# Reading a minibinder interface on a Campylobacter helix-turn-helix protein

The surface this minibinder covers runs from a helix with exposed phenylalanine and leucine side chains, through a glycine-rich turn carrying an arginine, to a small sheet and its loop. It belongs to a helix-turn-helix domain-containing protein from Campylobacter, and the sequence used here may be just one domain of it.

Target sequence: MITKSQAKHSLELVASLLVKNGKVSFLEIFGEYGVRGLAQRIKELREIGFNIATFSVRGNCIYELIKAPKEHEKLIAQYRINLAKKRKIRKEFLSA

Starting binder, 64 residues: EDAEFERRMEELSKDPEKAMIVADFKEDYRAQKREHGMNISPSQKYEVVMSYIRYKRKNGLISQ

Folding the sequences together gives this model.
Amino acid sequence: MITKSQAKHSLELVASLLVKNGKVSFLEIFGEYGVRGLAQRIKELREIGFNIATFSVRGNCIYELIKAPKEHEKLIAQYRINLAKKRKIRKEFLSA
Amino acid sequence: EDAEFERRMEELSKDPEKAMIVADFKEDYRAQKREHGMNISPSQKYEVVMSYIRYKRKNGLISQ
């Protein structure tokens, strides 16, 4: 479980809140959790396999979790590892 | 309406640390508005910016 003080990676925090609460909003994520780039985090979770609905209530954007994929914590961890590998390979290529 | 938000943000931006927070909010809100049609009131925008300032202060990320 990720607390506000332990939010080291925004992707894991957003996923945790969606699983725990069923939904997140921009007002909550930016103002209460200090998470940057909520739209991008939702795109990443959708790519991982999260089924997330988007709707608006009185102008506030709300993301509702319909279904998390099996072993979603492992999938997120693998996504982070794969992203780090891509950054390392790119960095080595550009340095050559 | 947006003019009131801009005036309050300009006042906050006199502090360099808070100016970064205002820029961060504008970038992220613009993305939410563009991608998902978000449209909140100027007072809600101000309150969200103030919440983020309090978050950063609480976590020792800004001095004031």

The binder's second helix lies across the target's Phe26, Phe30 and Arg36. The loop that follows reaches the target's sheet around Cys61 and Tyr63, and the third helix returns along the target from Leu27 to Gly34.

All structures and changes in binding described here come from computer prediction, with nothing measured in the lab. Each design is compared with the parent sequence, meaning the best one so far, and its swaps are kept only if it comes out ahead.

1. What happens when the binder's aspartate 24, in the second helix, is changed to lysine? Result: the swap is predicted to be tolerated, with no real gain, so the parent sequence stays. Asp24 forms a salt bridge with the target's Arg36, whereas lysine rests against that arginine and puts two positive charges close together. The reversal may cost so little because the binder's Glu27 and Asp28 also pair with it.

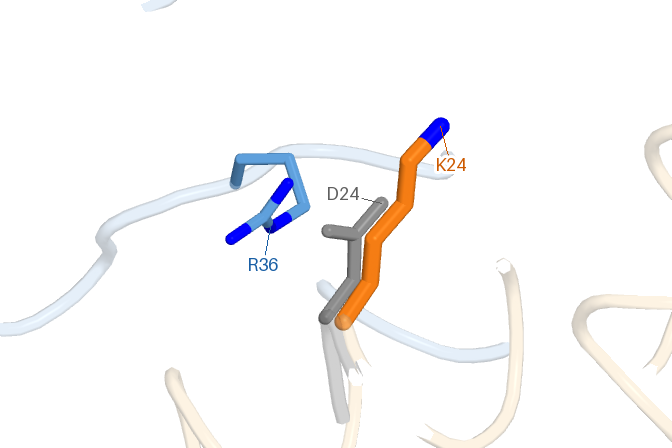
Aspartate 24 to lysine beside the target's Arg36, with the old side chain in gray, the new one in orange and target residues in blue. Only one of the repeated predictions is pictured each time, with dashes for its possible hydrogen bonds; the text counts only contacts that most of the models share.

2. What about isoleucine 40 to leucine in the binder's loop, together with serine 43 to arginine in its third helix? Result: this design comes out far ahead in the prediction and becomes the parent sequence. Ile40 sat against the target's polar Asn60, while Leu40 reaches its Phe26 and Leu27, a more natural home for a hydrophobic side chain. Nearby, the binder's Glu35 takes over from His36 in hydrogen bonding to the target's Tyr63, and forms a salt bridge with the target's Arg46. Position 43 makes no lasting contact before or after, so leucine is the likelier cause, though neither swap is tested alone.

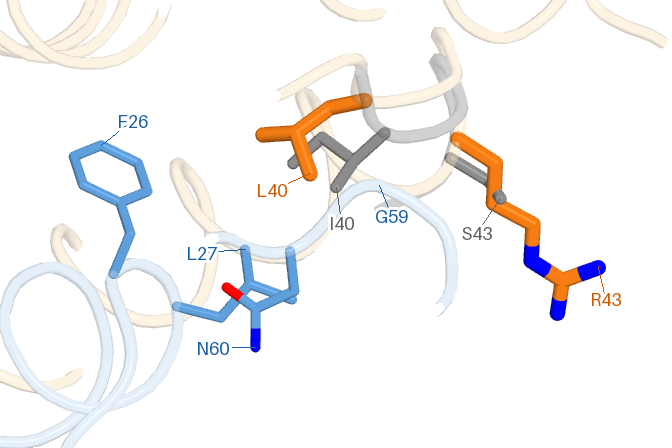
Isoleucine 40 to leucine and serine 43 to arginine, with the target's Phe26, Leu27, Gly59 and Asn60.

3. How does the binder's second helix respond to glutamine 32 to alanine plus lysine 33 to arginine? Result: the pair is predicted to be damaging and is dropped. Alanine still touches the target's Phe26 but cannot make glutamine's hydrogen bond to the target's Tyr63. The binder's Glu35 also loses its bonds to the target's Tyr63 and Arg46, while His36 of the binder returns to that tyrosine. Position 33 has no consistent partner in either form, but this design cannot separate the two swaps.

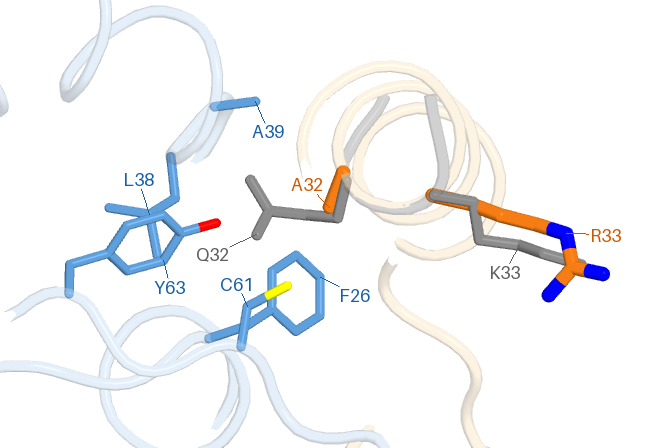
Glutamine 32 to alanine and lysine 33 to arginine, with the target's Phe26, Ala39, Cys61 and Tyr63.

4. And glutamine 32 to alanine by itself? Result: it also comes out behind in the prediction, so the alanine is enough to do harm. The hydrogen bond to the target's Tyr63 disappears again, the binder's Glu35 loses the same polar links, and its Asp28 leaves the target's Phe30. New contacts from the binder's His36 to the target's Ala39, Ile42 and Tyr63 apparently do not compensate.

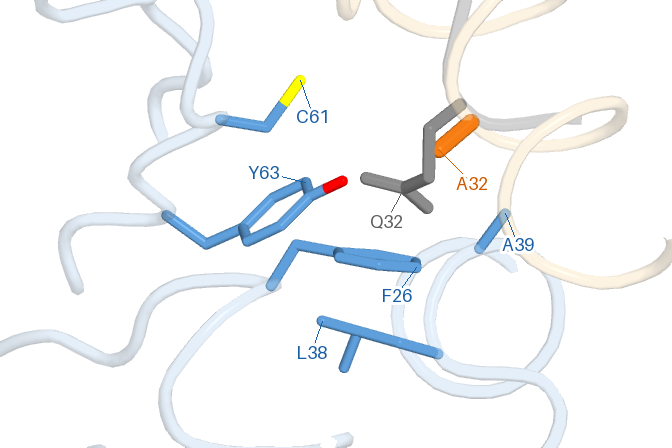
Glutamine 32 to alanine alone, among the target's Phe26, Leu38, Ala39, Cys61 and Tyr63.

5. What does histidine 36 to serine do in the binder's loop? Result: the swap is predicted to be advantageous and joins the parent sequence. Histidine leaned on the target's Thr54, and serine sits against its Cys61 instead. The binder's Gln32 now nestles against the target's Cys61 and Tyr63 and gains a hydrogen bond to the backbone of its Ala39. A plausible reading is that removing the bulky ring gives the glutamine room to settle.

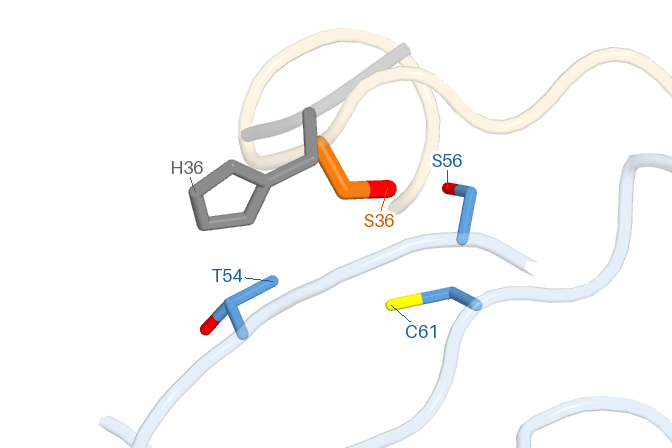
Histidine 36 to serine near the target's Thr54, Ser56 and Cys61.

6. With that serine in place, how does glutamine 32 to glycine fare? Result: it falls far behind in the prediction, and the binder can no longer be placed reliably on the target. There are thus no new contacts to read. Glycine removes a side chain that touched the target's Phe26 and Cys61 and hydrogen bonded to its Ala39 and Tyr63, and its flexibility may also weaken the binder's helix.

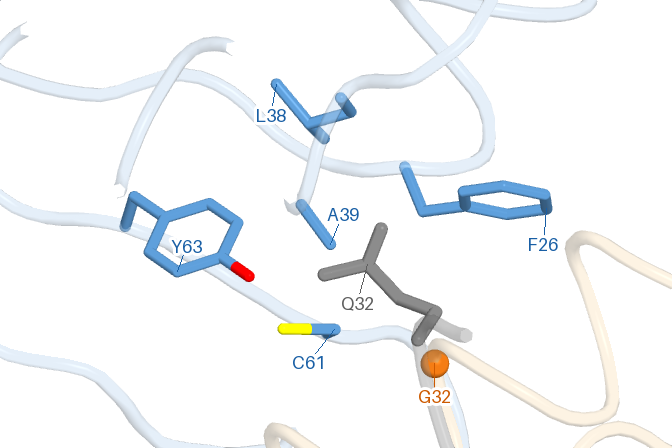
Glutamine 32 to glycine, overlaid on the earlier design's pose, with the target's Phe26, Ala39, Cys61 and Tyr63.

7. What follows from changing the binder's aspartate 24 to glutamate? Result: the design comes out level in the prediction, and aspartate stays. The longer acid keeps both the contact and the salt bridge with the target's Arg36. Taken with the lysine swap, this suggests that position 24 is undemanding about length and charge.

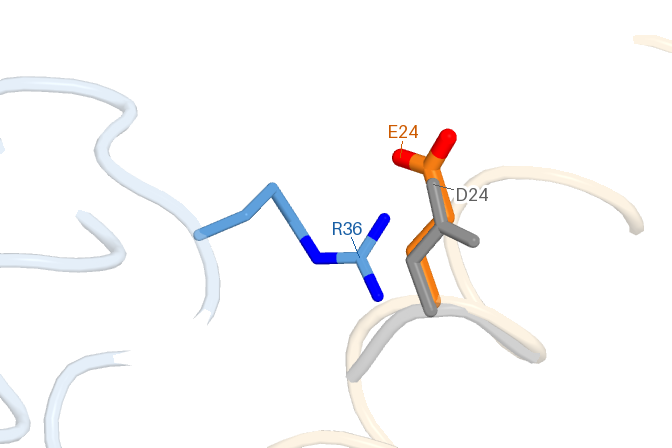
Aspartate 24 to glutamate next to the target's Arg36.

8. How does serine 51 to proline affect the binder's third helix? Result: it is predicted to be severely damaging. Serine fits closely against the target's Gly31 and hydrogen bonds to its backbone, which is accessible because glycine has no side chain. Proline loses the bond and only grazes that glycine, and the binder's Tyr55 comes away from the target's Tyr33 and Gly34. Proline often distorts helices, which could explain a loss one turn further along.

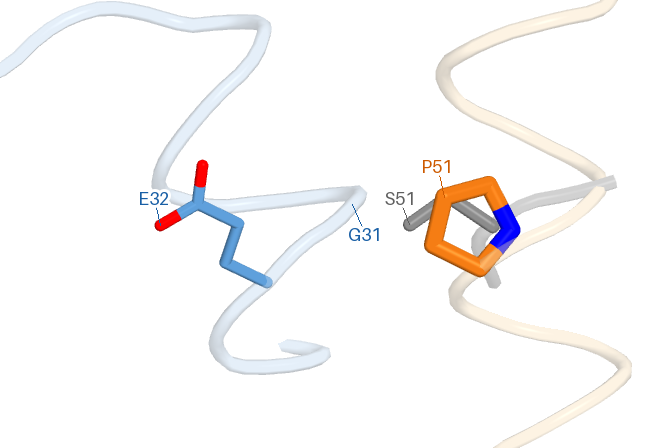
Serine 51 to proline opposite the target's Gly31 and Glu32.

9. What if aspartate 28 to asparagine, in the second helix, accompanies serine 51 to glutamine? Result: the combination comes out far behind in the prediction. Asn28 keeps the hydrogen bond to the backbone of the target's Gly37, but loses the salt bridge to its Arg36 and the contact with its Phe30. Gln51 touches the target's Gly31 without bonding to it, and the binder's Tyr55 again loses its partners. The longer side chain may hold the third helix away, although either swap could be responsible for the decline.

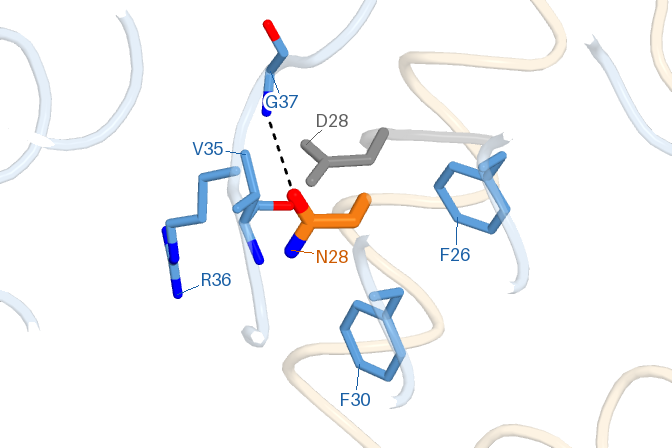
Aspartate 28 to asparagine, with the target's Phe26, Phe30, Arg36 and Gly37.

10. What comes of pairing glutamine 32 to tryptophan with serine 51 to histidine? Result: these swaps are predicted to be highly damaging, and no trustworthy arrangement of the complex emerges. Both put rings where the binder had polar side chains bonded to the target's backbone, at Ala39 and Gly31 respectively. Crowding is a reasonable guess, but there are no dependable new contacts to confirm it or divide the blame.

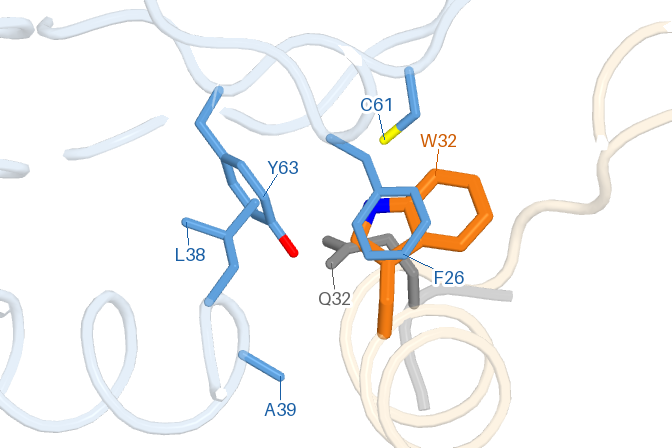
Glutamine 32 to tryptophan, with the target's Phe26, Leu38, Ala39, Cys61 and Tyr63.

11. How about glutamate 35 to arginine in the second helix and glutamine 44 to phenylalanine in the third? Result: the design lands far behind in the prediction, again with its placement uncertain. In the parent sequence, Glu35 now only brushes the target's Thr54 and Tyr63, while Gln44 hydrogen bonds to the backbone of the target's Arg58. Phenylalanine cannot make that bond, and arginine adds positive charge facing an already basic target. Either could contribute.

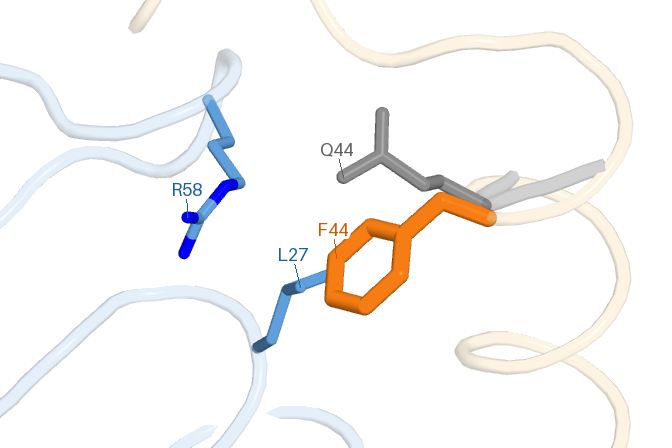
Glutamine 44 to phenylalanine, overlaid on the earlier design's pose, with the target's Leu27 and Arg58.

12. Where does phenylalanine 25 to isoleucine, in the second helix, lead when combined with serine 51 to glutamate? Result: the pair is predicted to be damaging. The binder's Phe25 ring spans the target's Phe26 and Phe30, whereas isoleucine reaches only the latter. Glu51 gives up serine's hydrogen bond and merely skims the target's Phe30 and Gly31. The binder's Tyr29 and Val48 pick up contact with the target's Phe26, perhaps softening a loss that cannot be pinned on one swap.

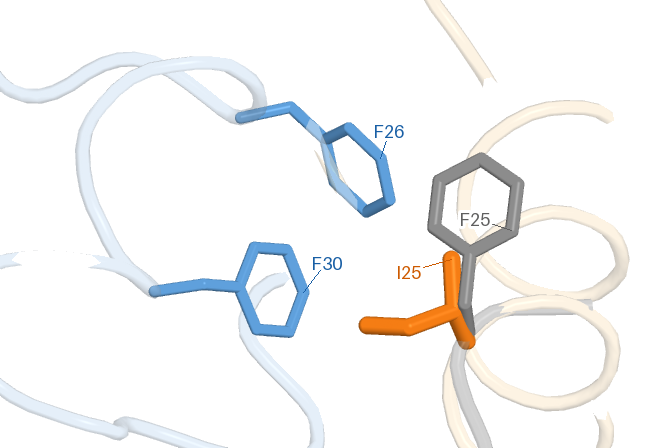
Phenylalanine 25 to isoleucine against the target's Phe26 and Phe30.

13. What is the effect of leucine 40 to valine in the binder's loop? Result: valine comes out far behind in the prediction. It lies against the target's Gly59, apparently too short to reach its Phe26 and Leu27. The binder's Met38 does gain contact with that leucine, but its Gln32 loses hold of the target's Ala39 and Cys61. Leucine therefore seems both to cover the hydrophobic patch and to help position the neighboring interface.

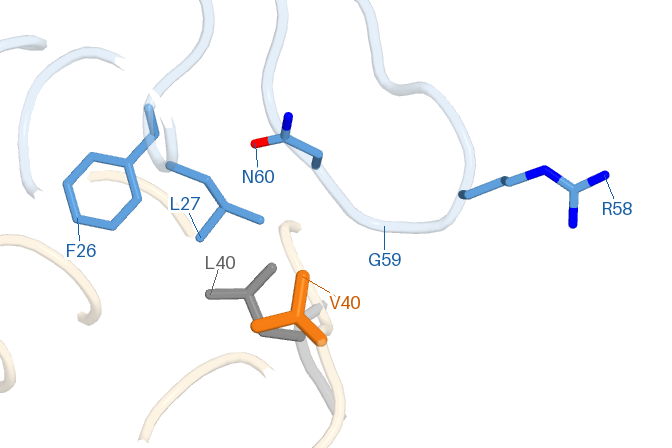
Leucine 40 to valine, with the target's Phe26, Leu27, Gly59 and Asn60.

14. How does the binder's third helix take valine 48 to tyrosine? Result: the swap is predicted to be strongly damaging. Valine sits against the target's Leu27 and Phe30, while tyrosine meets its Phe26 and Leu27. The binder's Ser51 loses its hydrogen bond to the target's Gly31, and its Tyr55 gains contact with the target's Glu32. The large ring probably shifts the helix out of its close fit.

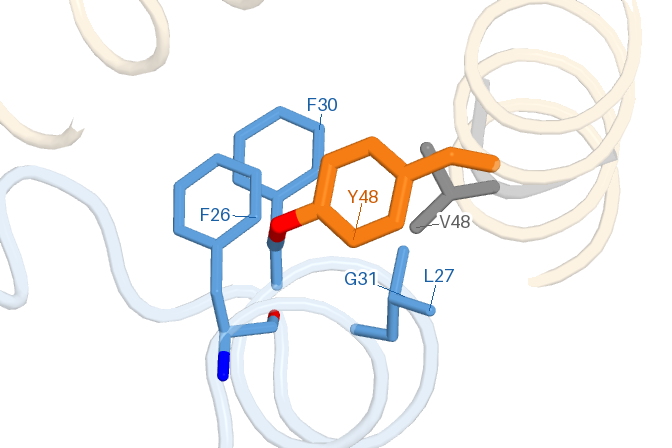
Valine 48 to tyrosine beside the target's Phe26, Leu27, Phe30 and Gly31.

15. One turn along, what does tyrosine 52 to aspartate do? Result: it is predicted to be tolerated but no better, so tyrosine stays. The ring lay against the target's Phe30 and Gly34, and aspartate keeps the first of these while forming a salt bridge with the target's Arg36. However, the binder's Glu27 and Asp28 lose their own bridges to that arginine, and its Lys56 brings positive charge close to it. Gains and losses appear to cancel.

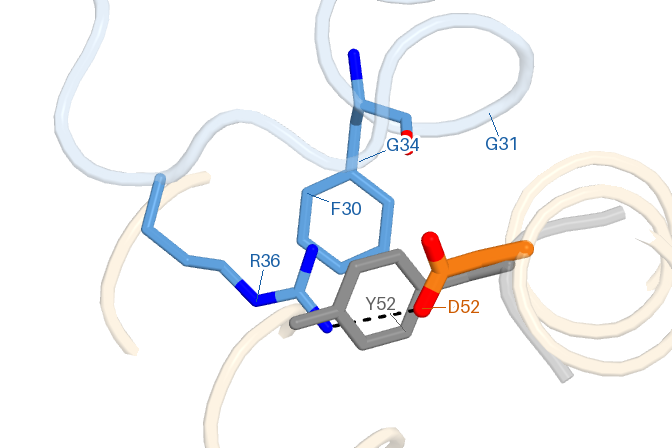
Tyrosine 52 to aspartate, with the target's Phe30, Gly31, Gly34 and Arg36.

16. What happens with tyrosine 29 to leucine in the second helix and asparagine 39 to threonine in the loop? Result: together they come out far behind in the prediction. Position 29 makes only glancing contact with the target's Phe26 either way. Asn39 has a backbone-to-backbone hydrogen bond with the target's Gly59, which fades to a faint touch with threonine. Because that bond needs no side chain, branched threonine may act by changing the loop's shape, though an effect of the leucine cannot be excluded.

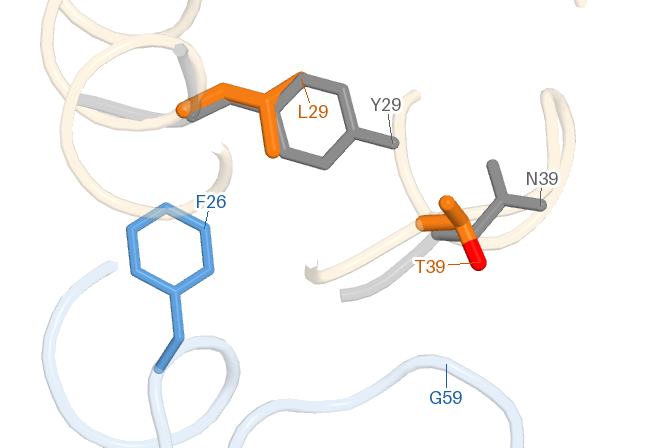
Asparagine 39 to threonine and tyrosine 29 to leucine, with the target's Gly59 and Phe26.

17. How does glutamine 32 to glutamate compare with the parent sequence? Result: it is predicted to be severely damaging. The contacts do not explain so large a drop, since glutamate still hydrogen bonds to the target's Ala39 and Tyr63 and simply trades its Cys61 for its Leu38. One possibility is the cost of partly burying a negative charge with no positive partner.

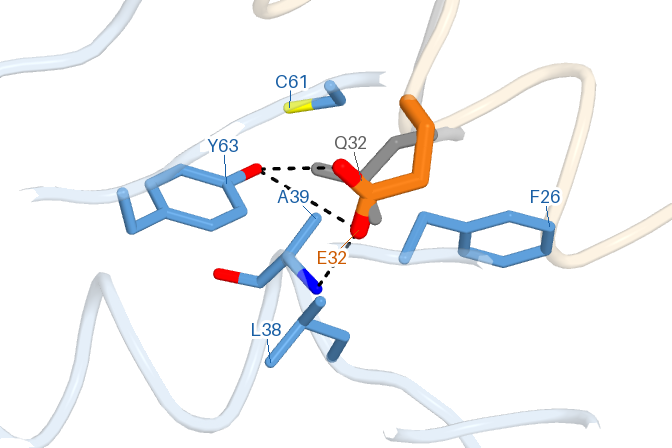
Glutamine 32 to glutamate among the target's Phe26, Leu38, Ala39, Cys61 and Tyr63.

18. What about aspartate 28 to threonine with leucine 40 to serine? Result: this design comes out behind in the prediction. Threonine keeps the target's Phe26, Phe30 and Gly37 as partners but loses its Arg36. Serine leaves the hydrophobic patch and hydrogen bonds to the backbone of the target's Gly59, while the binder's Gln32 sits less snugly. That new bond, unavailable to valine's side chain, may be one reason the setback is milder than in design 13, though the paired swaps leave this open.

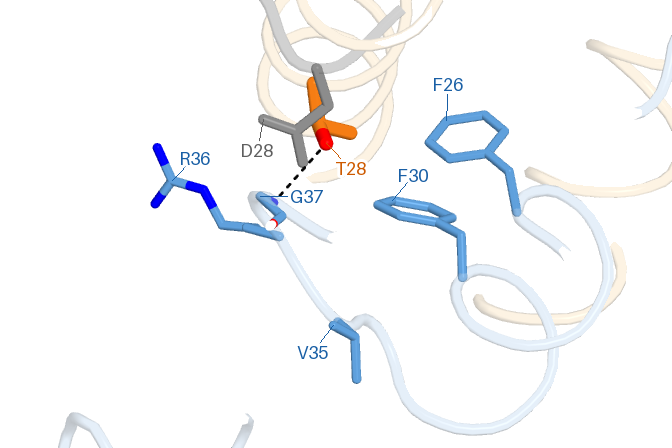
Aspartate 28 to threonine, with the target's Phe26, Phe30, Arg36 and Gly37.

19. What does isoleucine 21 to alanine change in the binder's second helix? Result: the swap is predicted to be advantageous and is kept. Both side chains have only marginal contact with the target's Phe30, which gains the binder's Asp24 as a neighbor and loses its Val48. Less bulk may let the helix settle differently, but the contacts offer no clear explanation.

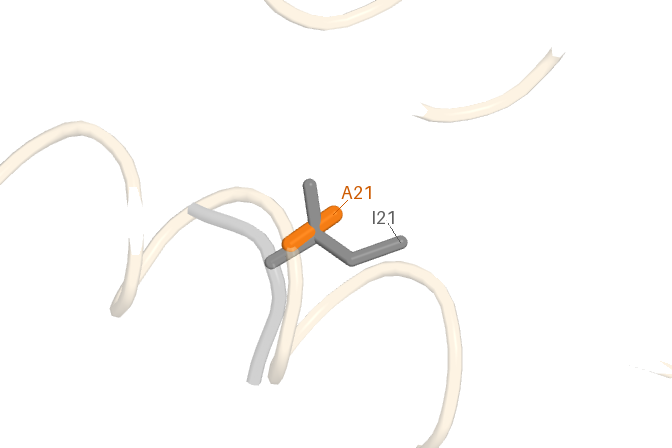
Isoleucine 21 to alanine, with no target residue near enough to be drawn.

Design 19 is the best of the series and comes out far ahead of the start in the prediction, with a confidently modelled interface. It carries isoleucine 21 to alanine, histidine 36 to serine, isoleucine 40 to leucine and serine 43 to arginine.

Final binder: EDAEFERRMEELSKDPEKAMAVADFKEDYRAQKRESGMNLSPRQKYEVVMSYIRYKRKNGLISQ

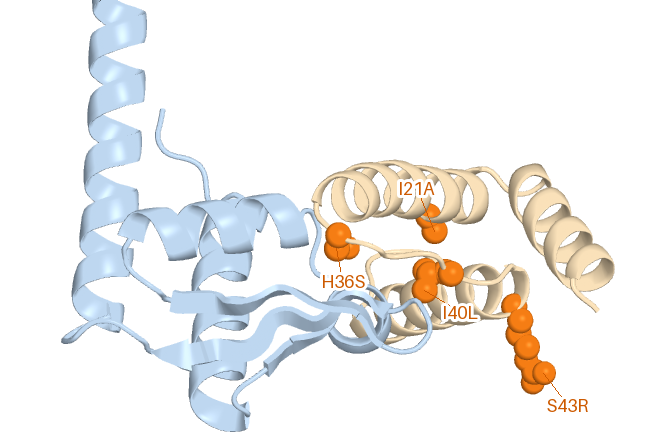
The whole final complex, with the target in pale blue, the binder in pale orange and side chains that differ from the start as orange spheres.

So what does this target want from a binder? The predictions favor well-fitted hydrophobic cover for its Phe26, Leu27 and Phe30, supplied here by the binder's Phe25, Met38, Leu40 and Val48. Shape matters: binder position 40 does much better with leucine than valine, and position 48 much better with valine than tyrosine.

They also favor polar groups that meet the target's exposed backbone. The clearest case is a neutral glutamine at binder position 32, beside the target's Ala39 and Tyr63, where alanine, glycine and even glutamate are predicted to be damaging. The binder's small Ser51, its Asn39 and its Gln44 look worth keeping too, although much of that evidence comes from paired swaps.

Around the target's Arg36, the favored designs keep an acidic cluster including the binder's Asp28, but individual salt bridges can be lost or exchanged, and binder positions 24 and 52 have some freedom. At binder positions 21 and 36, the smaller alanine and serine are preferred. The predictions argue against glycine or proline at the helical contact sites tested, extra bulk where the third helix lies close to the target, and a negative charge in place of the binder's Gln32.